Target, Lipase A from Betaproteobacteria: MAPLAGRIDAVLAETGAERVLLAGHSMGGLVARAYLQRCGNARAAGLVTLGTPHQGSQLASIGPGKNARQMRPGNLWLQNLANPAAVLDTLAIYSPHDNFVMPQSNSQLSGAANYPINGLGHLAMLYSPRVAQALLSAFDRMDTRSRHAHRV

Starting minibinder: MPYTLRQEGDIFILEDNLGPNRQIIILFPGDEDDPELSKELAKIYKSFADTIVKLNKEKVAAQ

Structure prediction before any mutation:
Amino acid sequence: MAPLAGRIDAVLAETGAERVLLAGHSMGGLVARAYLQRCGNARAAGLVTLGTPHQGSQLASIGPGKNARQMRPGNLWLQNLANPAAVLDTLAIYSPHDNFVMPQSNSQLSGAANYPINGLGHLAMLYSPRVAQALLSAFDRMDTRSRHAHRV
Amino acid sequence: MPYTLRQEGDIFILEDNLGPNRQIIILFPGDEDDPELSKELAKIYKSFADTIVKLNKEKVAAQ
Repeated sequence: MAPLAGRIDAVLAETGAERVLLAGHSMGGLVARAYLQRCGNARAAGLVTLGTPHQGSQLASIGPGKNARQMRPGNLWLQNLANPAAVLDTLAIYSPHDNFVMPQSNSQLSGAANYPINGLGHLAMLYSPRVAQALLSAFDRMDTRSRHAHRV
Repeated sequence: MPYTLRQEGDIFILEDNLGPNRQIIILFPGDEDDPELSKELAKIYKSFADTIVKLNKEKVAAQ
């Protein structure tokens, strides 16, 4: 994919914003973590993940392709992916009834706020107003101004 | 002010250029091995983004 860093830089330059807020469903959350690992968190103020297989999924061993291999439990790329929750406001929204990420607790991220929303399959969470509201509420609380500006 | 939505490939951008100038980037990567599935997933992701915009509009109107 065109490097996400270049797209984020373009958004900041075009809009005058200091930092973006990142969200990702499923693999999109891992793409966001990979960006933060490679580029640091200076341009991002927060992350919300939606059913992201932070620790992989046992069901990924059935699927073909690069994405499935990266989501297999024990995959070295996944194990070496940095956890942004120590340095960035991070919310992991997950379903205890996810039908792709198994065990469903693999969508939790250590040190993040981990927020369960029951009764939703992996794609069904994208139809849930409760999920949309949780994401919106989380981002409303995140300050996109520079951390240095807040320390004074 | 309510977010406005635009799509750039496999990302959606929700923009509020007033106040704190919030830019939310939503990552919904497709499946490179299945372009038809990726098209269907993009419709679902757009519907989700539209729901966020709708809820944000309702919140702003109640203020």

Every structure and outcome that follows was predicted by a model, and none has been checked by experiment.

## N21→D and R22→M

The first mutant combined N21→D with R22→M and was predicted to bind more weakly than its parent, the starting design. On the binder, loop residue N21 had hydrogen-bonded to the backbone of target T15, and R22, in the third strand, to the backbone of target F139, D140 and M142. The aspartate formed a salt bridge with target R147, while the methionine, unable to donate side-chain hydrogen bonds, lay against target R19, V20, L21 and A45. The new contacts apparently did not repay the old.

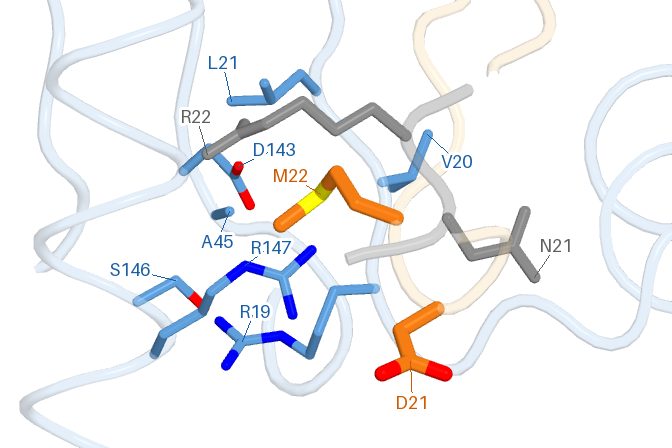
N21→D and R22→M near target R19, L21 and R147, with old side chains in gray, new ones in orange and target residues in blue. Throughout, dashed lines are the polar contacts of just the one model drawn; the description keeps to bonds found in a majority of the models.

## I24→M and I52→L

For I24→M with I52→L, the predicted effect was negative. In the binder's helix, the leucine added target L135 and L136 to an existing contact with A132. In the third strand, however, I24 had rested on target L21 and F139, and methionine only grazed L21. The binder shifted, perhaps losing more at the strand than it gained at the helix.

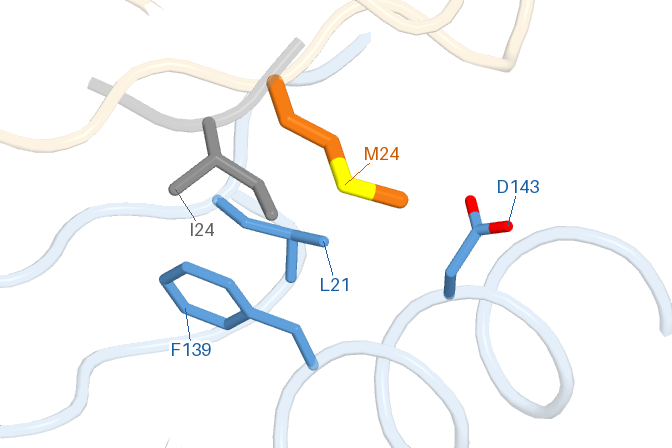
I24→M with target L21, F139 and D143.

## E15→Q and Q23→E

Next came E15→Q and Q23→E, a pair predicted to be damaging. The binder's new Q15 sat more fully against target T15, and E23 kept the glutamine's contacts with target V11 and T15 and its backbone pairing with L21. Those local contacts did not explain the outcome, although binder R22 lost hydrogen bonds nearby.

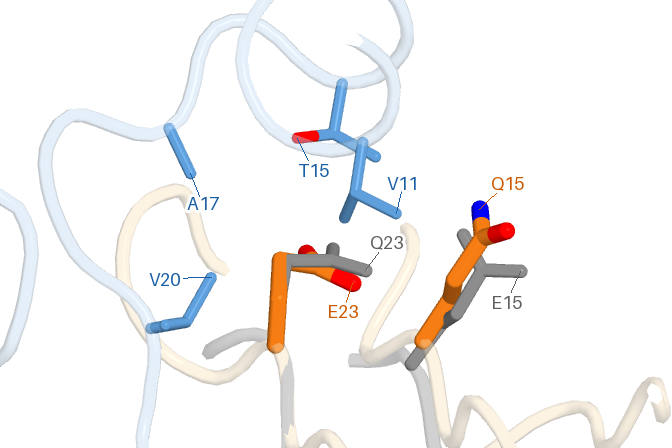
E15→Q and Q23→E beside target V11, T15, A17 and V20.

## I26→V and K59→A

The mutant carrying I26→V and K59→A was expected to be a weaker binder. Either side chain at binder position 26 merely brushed target A23. Alanine in the helix, though, removed the salt bridge from binder K59 to target D140. That was a plausible cost, but the binder also moved, gaining a salt bridge between its D31 and target K66.

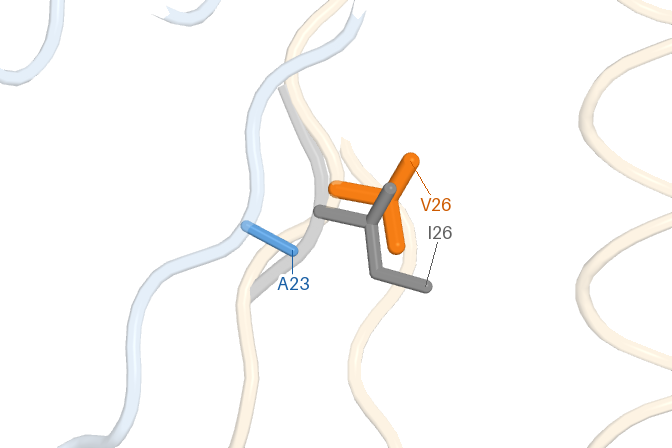
I26→V next to target A23.

## F28→Y and N56→H

With F28→Y and N56→H, the design was predicted to bind worse. Binder F28, in the third strand, had no lasting contact, and tyrosine only skimmed target H25 and G28. In the helix, histidine gave up most of the asparagine's contact with target L136. The binder moved, with little new packing to show for either larger side chain.

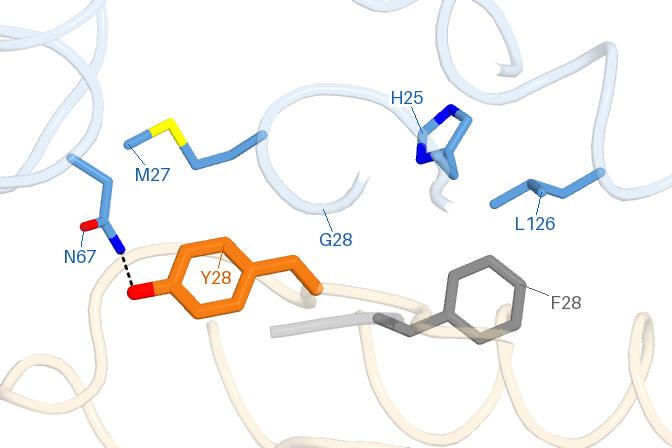
F28→Y near target H25, M27, G28 and N67.

## Y45→W and F48→L

Two helix changes, Y45→W and F48→L, were together predicted to weaken binding. Tryptophan kept the tyrosine's contacts with target H25 and L126 and added G24 and L50. Binder F48 had nestled among target L50, L126, V131, A132 and L135, and the smaller leucine no longer reached L50. This greasy hollow may have suited the full ring, though the binder also shifted.

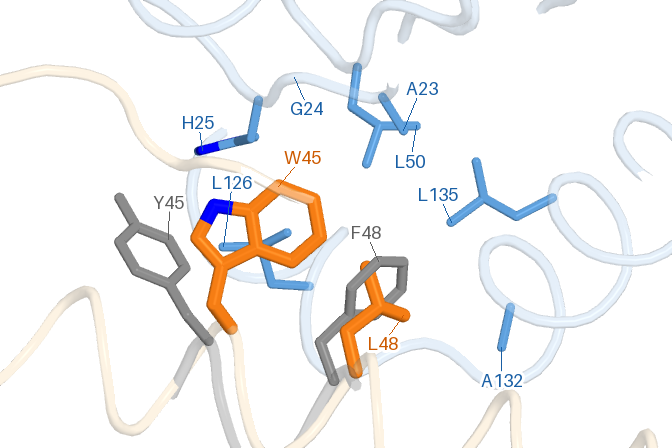
Y45→W and F48→L among target H25, L50, L126, A132 and L135.

## R6→M and L55→I

R6→M paired with L55→I was predicted to be damaging. Isoleucine kept the binder helix against target A132 and Q133 and added L136. In the first strand, methionine erased the salt bridge from binder R6 to target E14 and put nothing in its place. That loss may have contributed, as may the hydrogen bonds lost by binder N21 and R22.

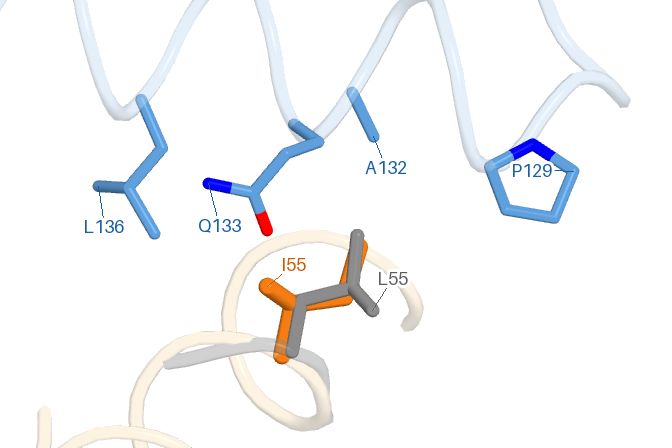
L55→I beside target P129, A132, Q133 and L136.

## P29→A and F48→L

When P29→A accompanied F48→L, the mutant was predicted to bind more weakly. Binder P29, in the third strand, had lain against target M27, G28 and V31, whereas alanine found no stable partner. Leucine at binder position 48 lost target L50 and V131, and the binder moved. Both changes removed nonpolar packing, so either could have been responsible.

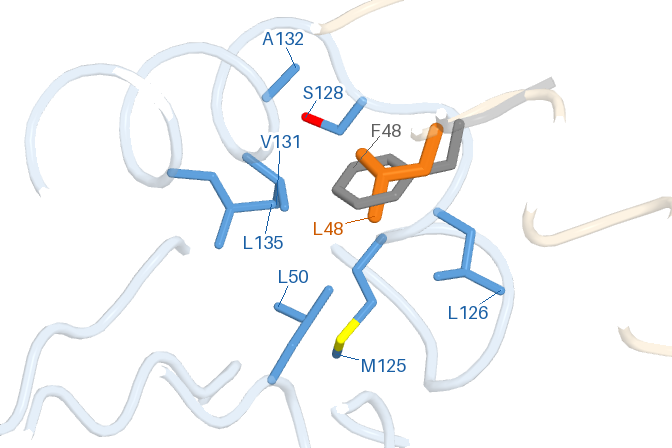
F48→L with target L50, L126, V131, A132 and L135.

## T51→A and I52→V

The pair T51→A and I52→V was predicted to be tolerated, leaving binding about the same. Alanine gave up the threonine's contact with target A132, but valine still touched A132 and also met L136, as did binder L55. This stretch of the helix seemed able to accept smaller side chains. The parent was retained.

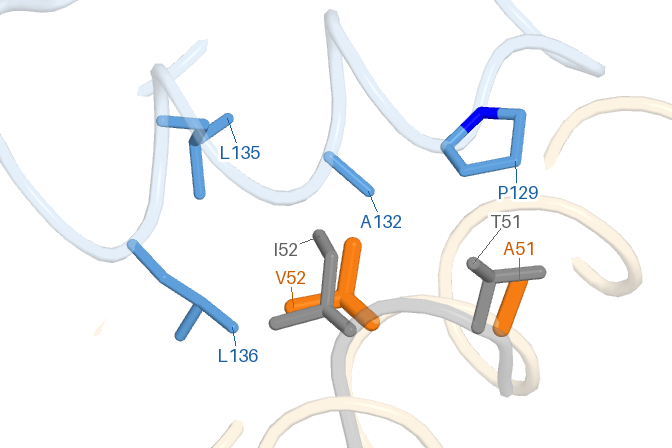
T51→A and I52→V near target A132, L135 and L136.

## N21→K and I24→M

N21→K together with I24→M gave what was expected to be a weaker binder. The lysine lost the loop's hold on target T15 and A17 and only grazed E18, S146 and R147, the last a like charge. The methionine left target F139 for V11 and paired its backbone with L21, as binder Q23 had done, suggesting that the strand had slipped.

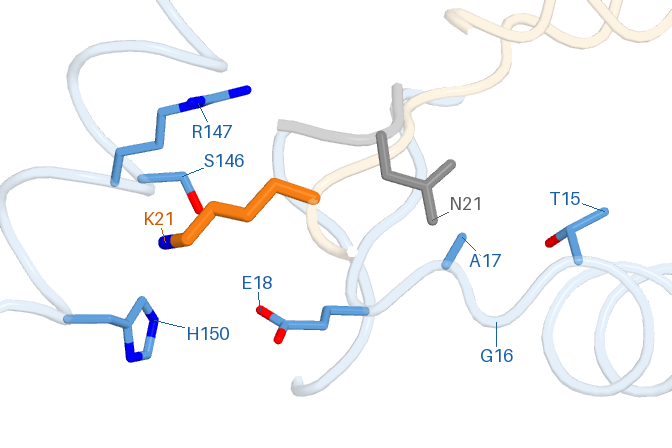
N21→K near target T15, A17, E18, S146 and R147.

## I25→D and F48→L

The predicted effect of I25→D with F48→L was negative. In the third strand, binder I25 had packed against target I8 and V20 while its backbone paired with L21 and A23. Aspartate lost that pairing and lay against target L21 and F139, probably poor company for a charge. In the shifted complex, binder L48 retained only target A132 and L135.

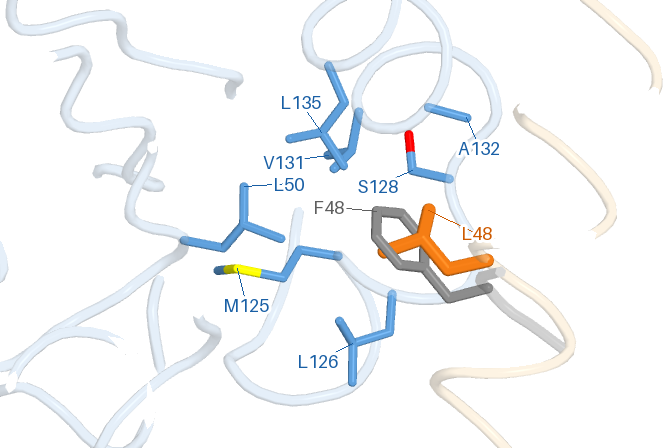
F48→L amid target L50, L126, A132 and L135.

## Q23→E and L55→F

A mutant with Q23→E and L55→F was predicted to bind worse. The phenylalanine added target P129 to the helix's contacts. But the binder moved, and E23 lost the backbone pairing with target L21, ending up hydrogen-bonded to S146 and close to negatively charged D143. Repulsion may have mattered here, though it could not explain the earlier Q23→E mutant, which had stayed in place.

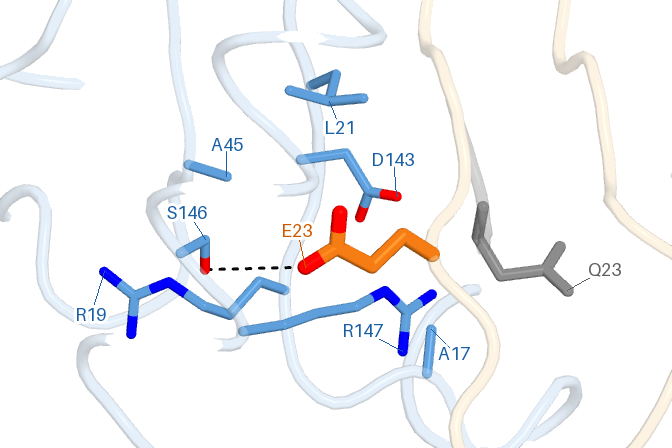
Q23→E near target L21, D143, S146 and R147, with the old binder superimposed on the new pose.

## N21→I and Y45→K

Combining N21→I with Y45→K was predicted to be damaging. Isoleucine could not make the loop's side-chain hydrogen bond to target T15 and settled against target L21 as the binder shifted. Lysine lost the tyrosine's contacts with target H25 and L126 and made none that lasted. A flexible, charged chain was probably a poor substitute for that ring.

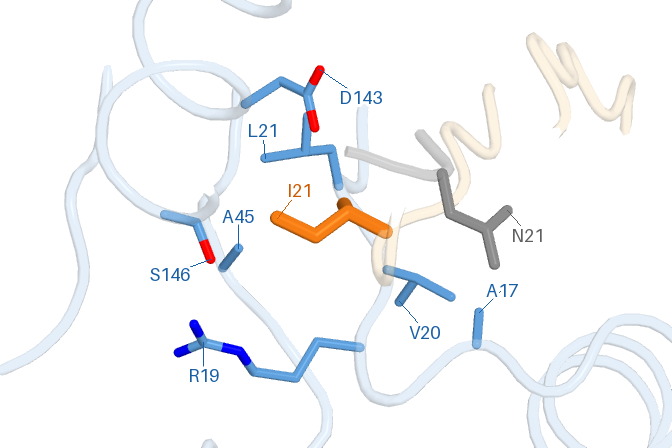
N21→I near target A17, R19, V20 and L21, with the old binder overlaid on the new pose.

## N21→D and F28→L

The mutant with N21→D and F28→L was predicted to bind more tightly, and it became the parent. Binder D21 traded target T15 and A17 for a backbone hydrogen bond with R147. Where F28 had made no lasting contact, binder L28 fitted against target L4, G28 and A32 and paired its backbone with A23 and H25.

The strand appeared to have slid by one residue, since L28 took over much of the role of binder L27. Leucine may have suited that nonpolar site, but the two changes were not separated, and N21→D had also appeared in the first mutant. Binder R22 lost its hydrogen bonds to target F139 and D140 here too, so they were evidently dispensable.

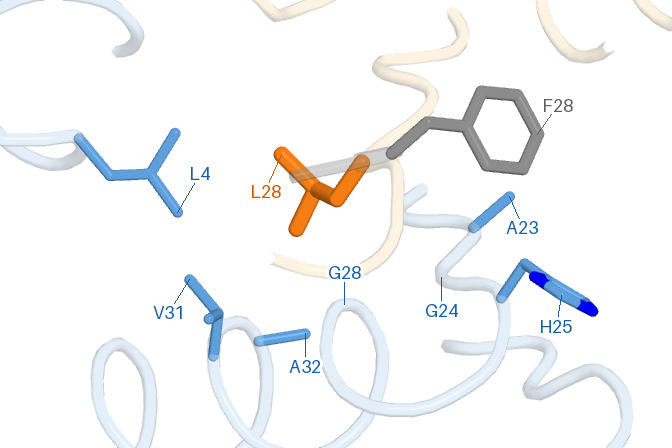
F28→L among target L4, A23, H25, G28 and A32.

## I24→M and K46→E

On this new parent, I24→M with K46→E was predicted to be advantageous, and both changes were carried forward. Binder I24 had been lying against target V11, T15, A17 and V20, with its backbone paired to L21. Methionine instead met target F139, a natural partner for a flexible, sulfur-containing chain. The strand returned to its original alignment, and binder D10 exchanged its salt bridge with target R7 for one with K66.

Helix position 46 had no lasting target contact with either charge, so any effect was presumably indirect. Since I24→M had featured in two mutants predicted to bind worse, its value probably depended on the surrounding sequence.

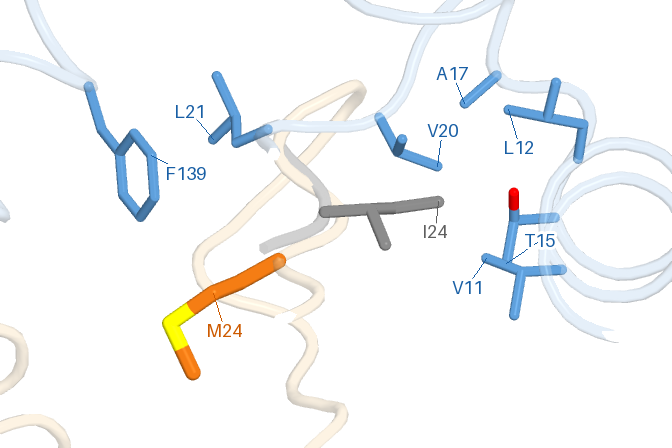
I24→M with target V11, T15, V20, L21 and F139.

## D10→V and I26→T

Adding D10→V and I26→T to that parent was predicted to weaken binding. Valine removed the salt bridge between the binder's loop and target K66. Threonine still touched target A23, but put a polar group where isoleucine had been. Either could have been costly, and binder F48 also lost contact with target L50 and A132.

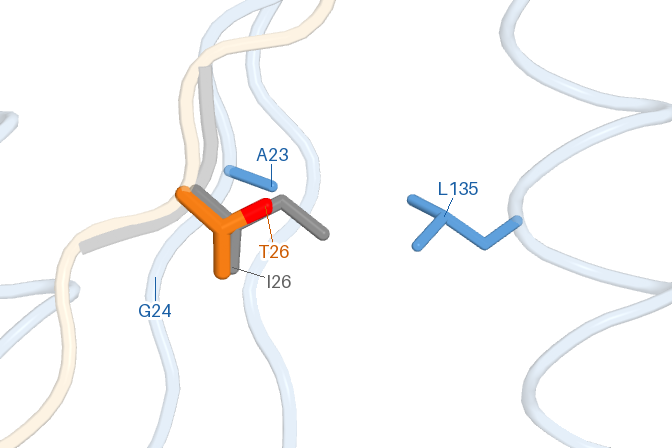
I26→T beside target A23, G24 and L135.

## Q23→P and K57→E

With Q23→P and K57→E, the design was predicted to bind far more weakly. Helix position 57 had no persistent target contact before or after. Binder Q23, however, had packed against target V11 and T15 and paired its backbone with L21. Proline lacks an amide hydrogen and fits poorly into a sheet, making it the likelier cause. That pairing disappeared, and the binder shifted, leaving P23 against target R19, V20, L21 and D143.

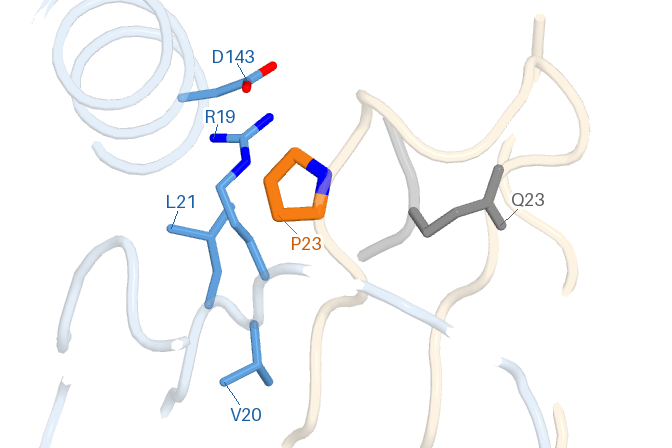
Q23→P near target R19, V20, L21 and D143, with the old binder superimposed on the new pose.

## What the predictions favored

The best design carried N21→D, F28→L, I24→M and K46→E. It was expected to be a far stronger binder than the starting design, and its interface was modelled with confidence.

Its sequence: MPYTLRQEGDIFILEDNLGPDRQMIILLPGDEDDPELSKELAKIYESFADTIVKLNKEKVAAQ

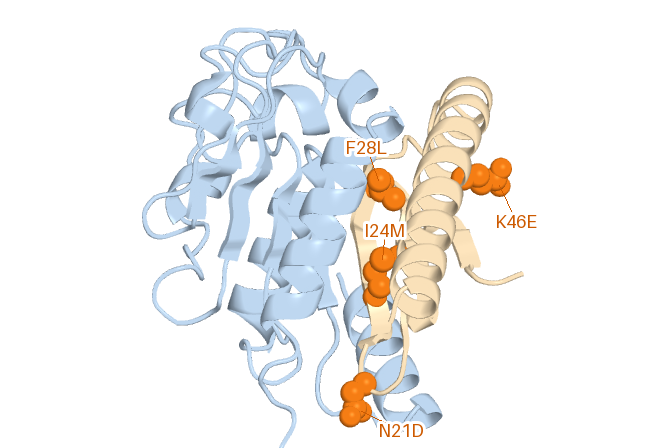
The whole final complex, with the target in pale blue, the binder in pale orange and the side chains that differ from the start as orange spheres.

Because the changes came in pairs, lessons about single positions remained inferences. The predictions favored a binder strand that extended the target's sheet, with binder Q23, I25 and L27 pairing their backbones with target L21, A23 and H25. Nonpolar side chains suited most of this strand: binder M24 met target F139, I25 met I8, V20 and L22, L27 met L4, V31 and A32, and L28 met H25.

They also favored a helix with a hydrophobic face. Binder I44 and the aromatic Y45 covered target L126, while the ring of F48 sat among target L50, L126, A132 and L135. Binder I52 and L55 continued that face, with apparent room for smaller residues at 51 and 52. Around the edge, binder D10 formed a salt bridge with target K66, E15 with R7, and R22 and K59 with D140.

The changes to avoid, on these predictions, were proline or a negative charge within the paired strand, lysine at binder position 45, a smaller side chain at 48, and removal of the charges at 10 or 59.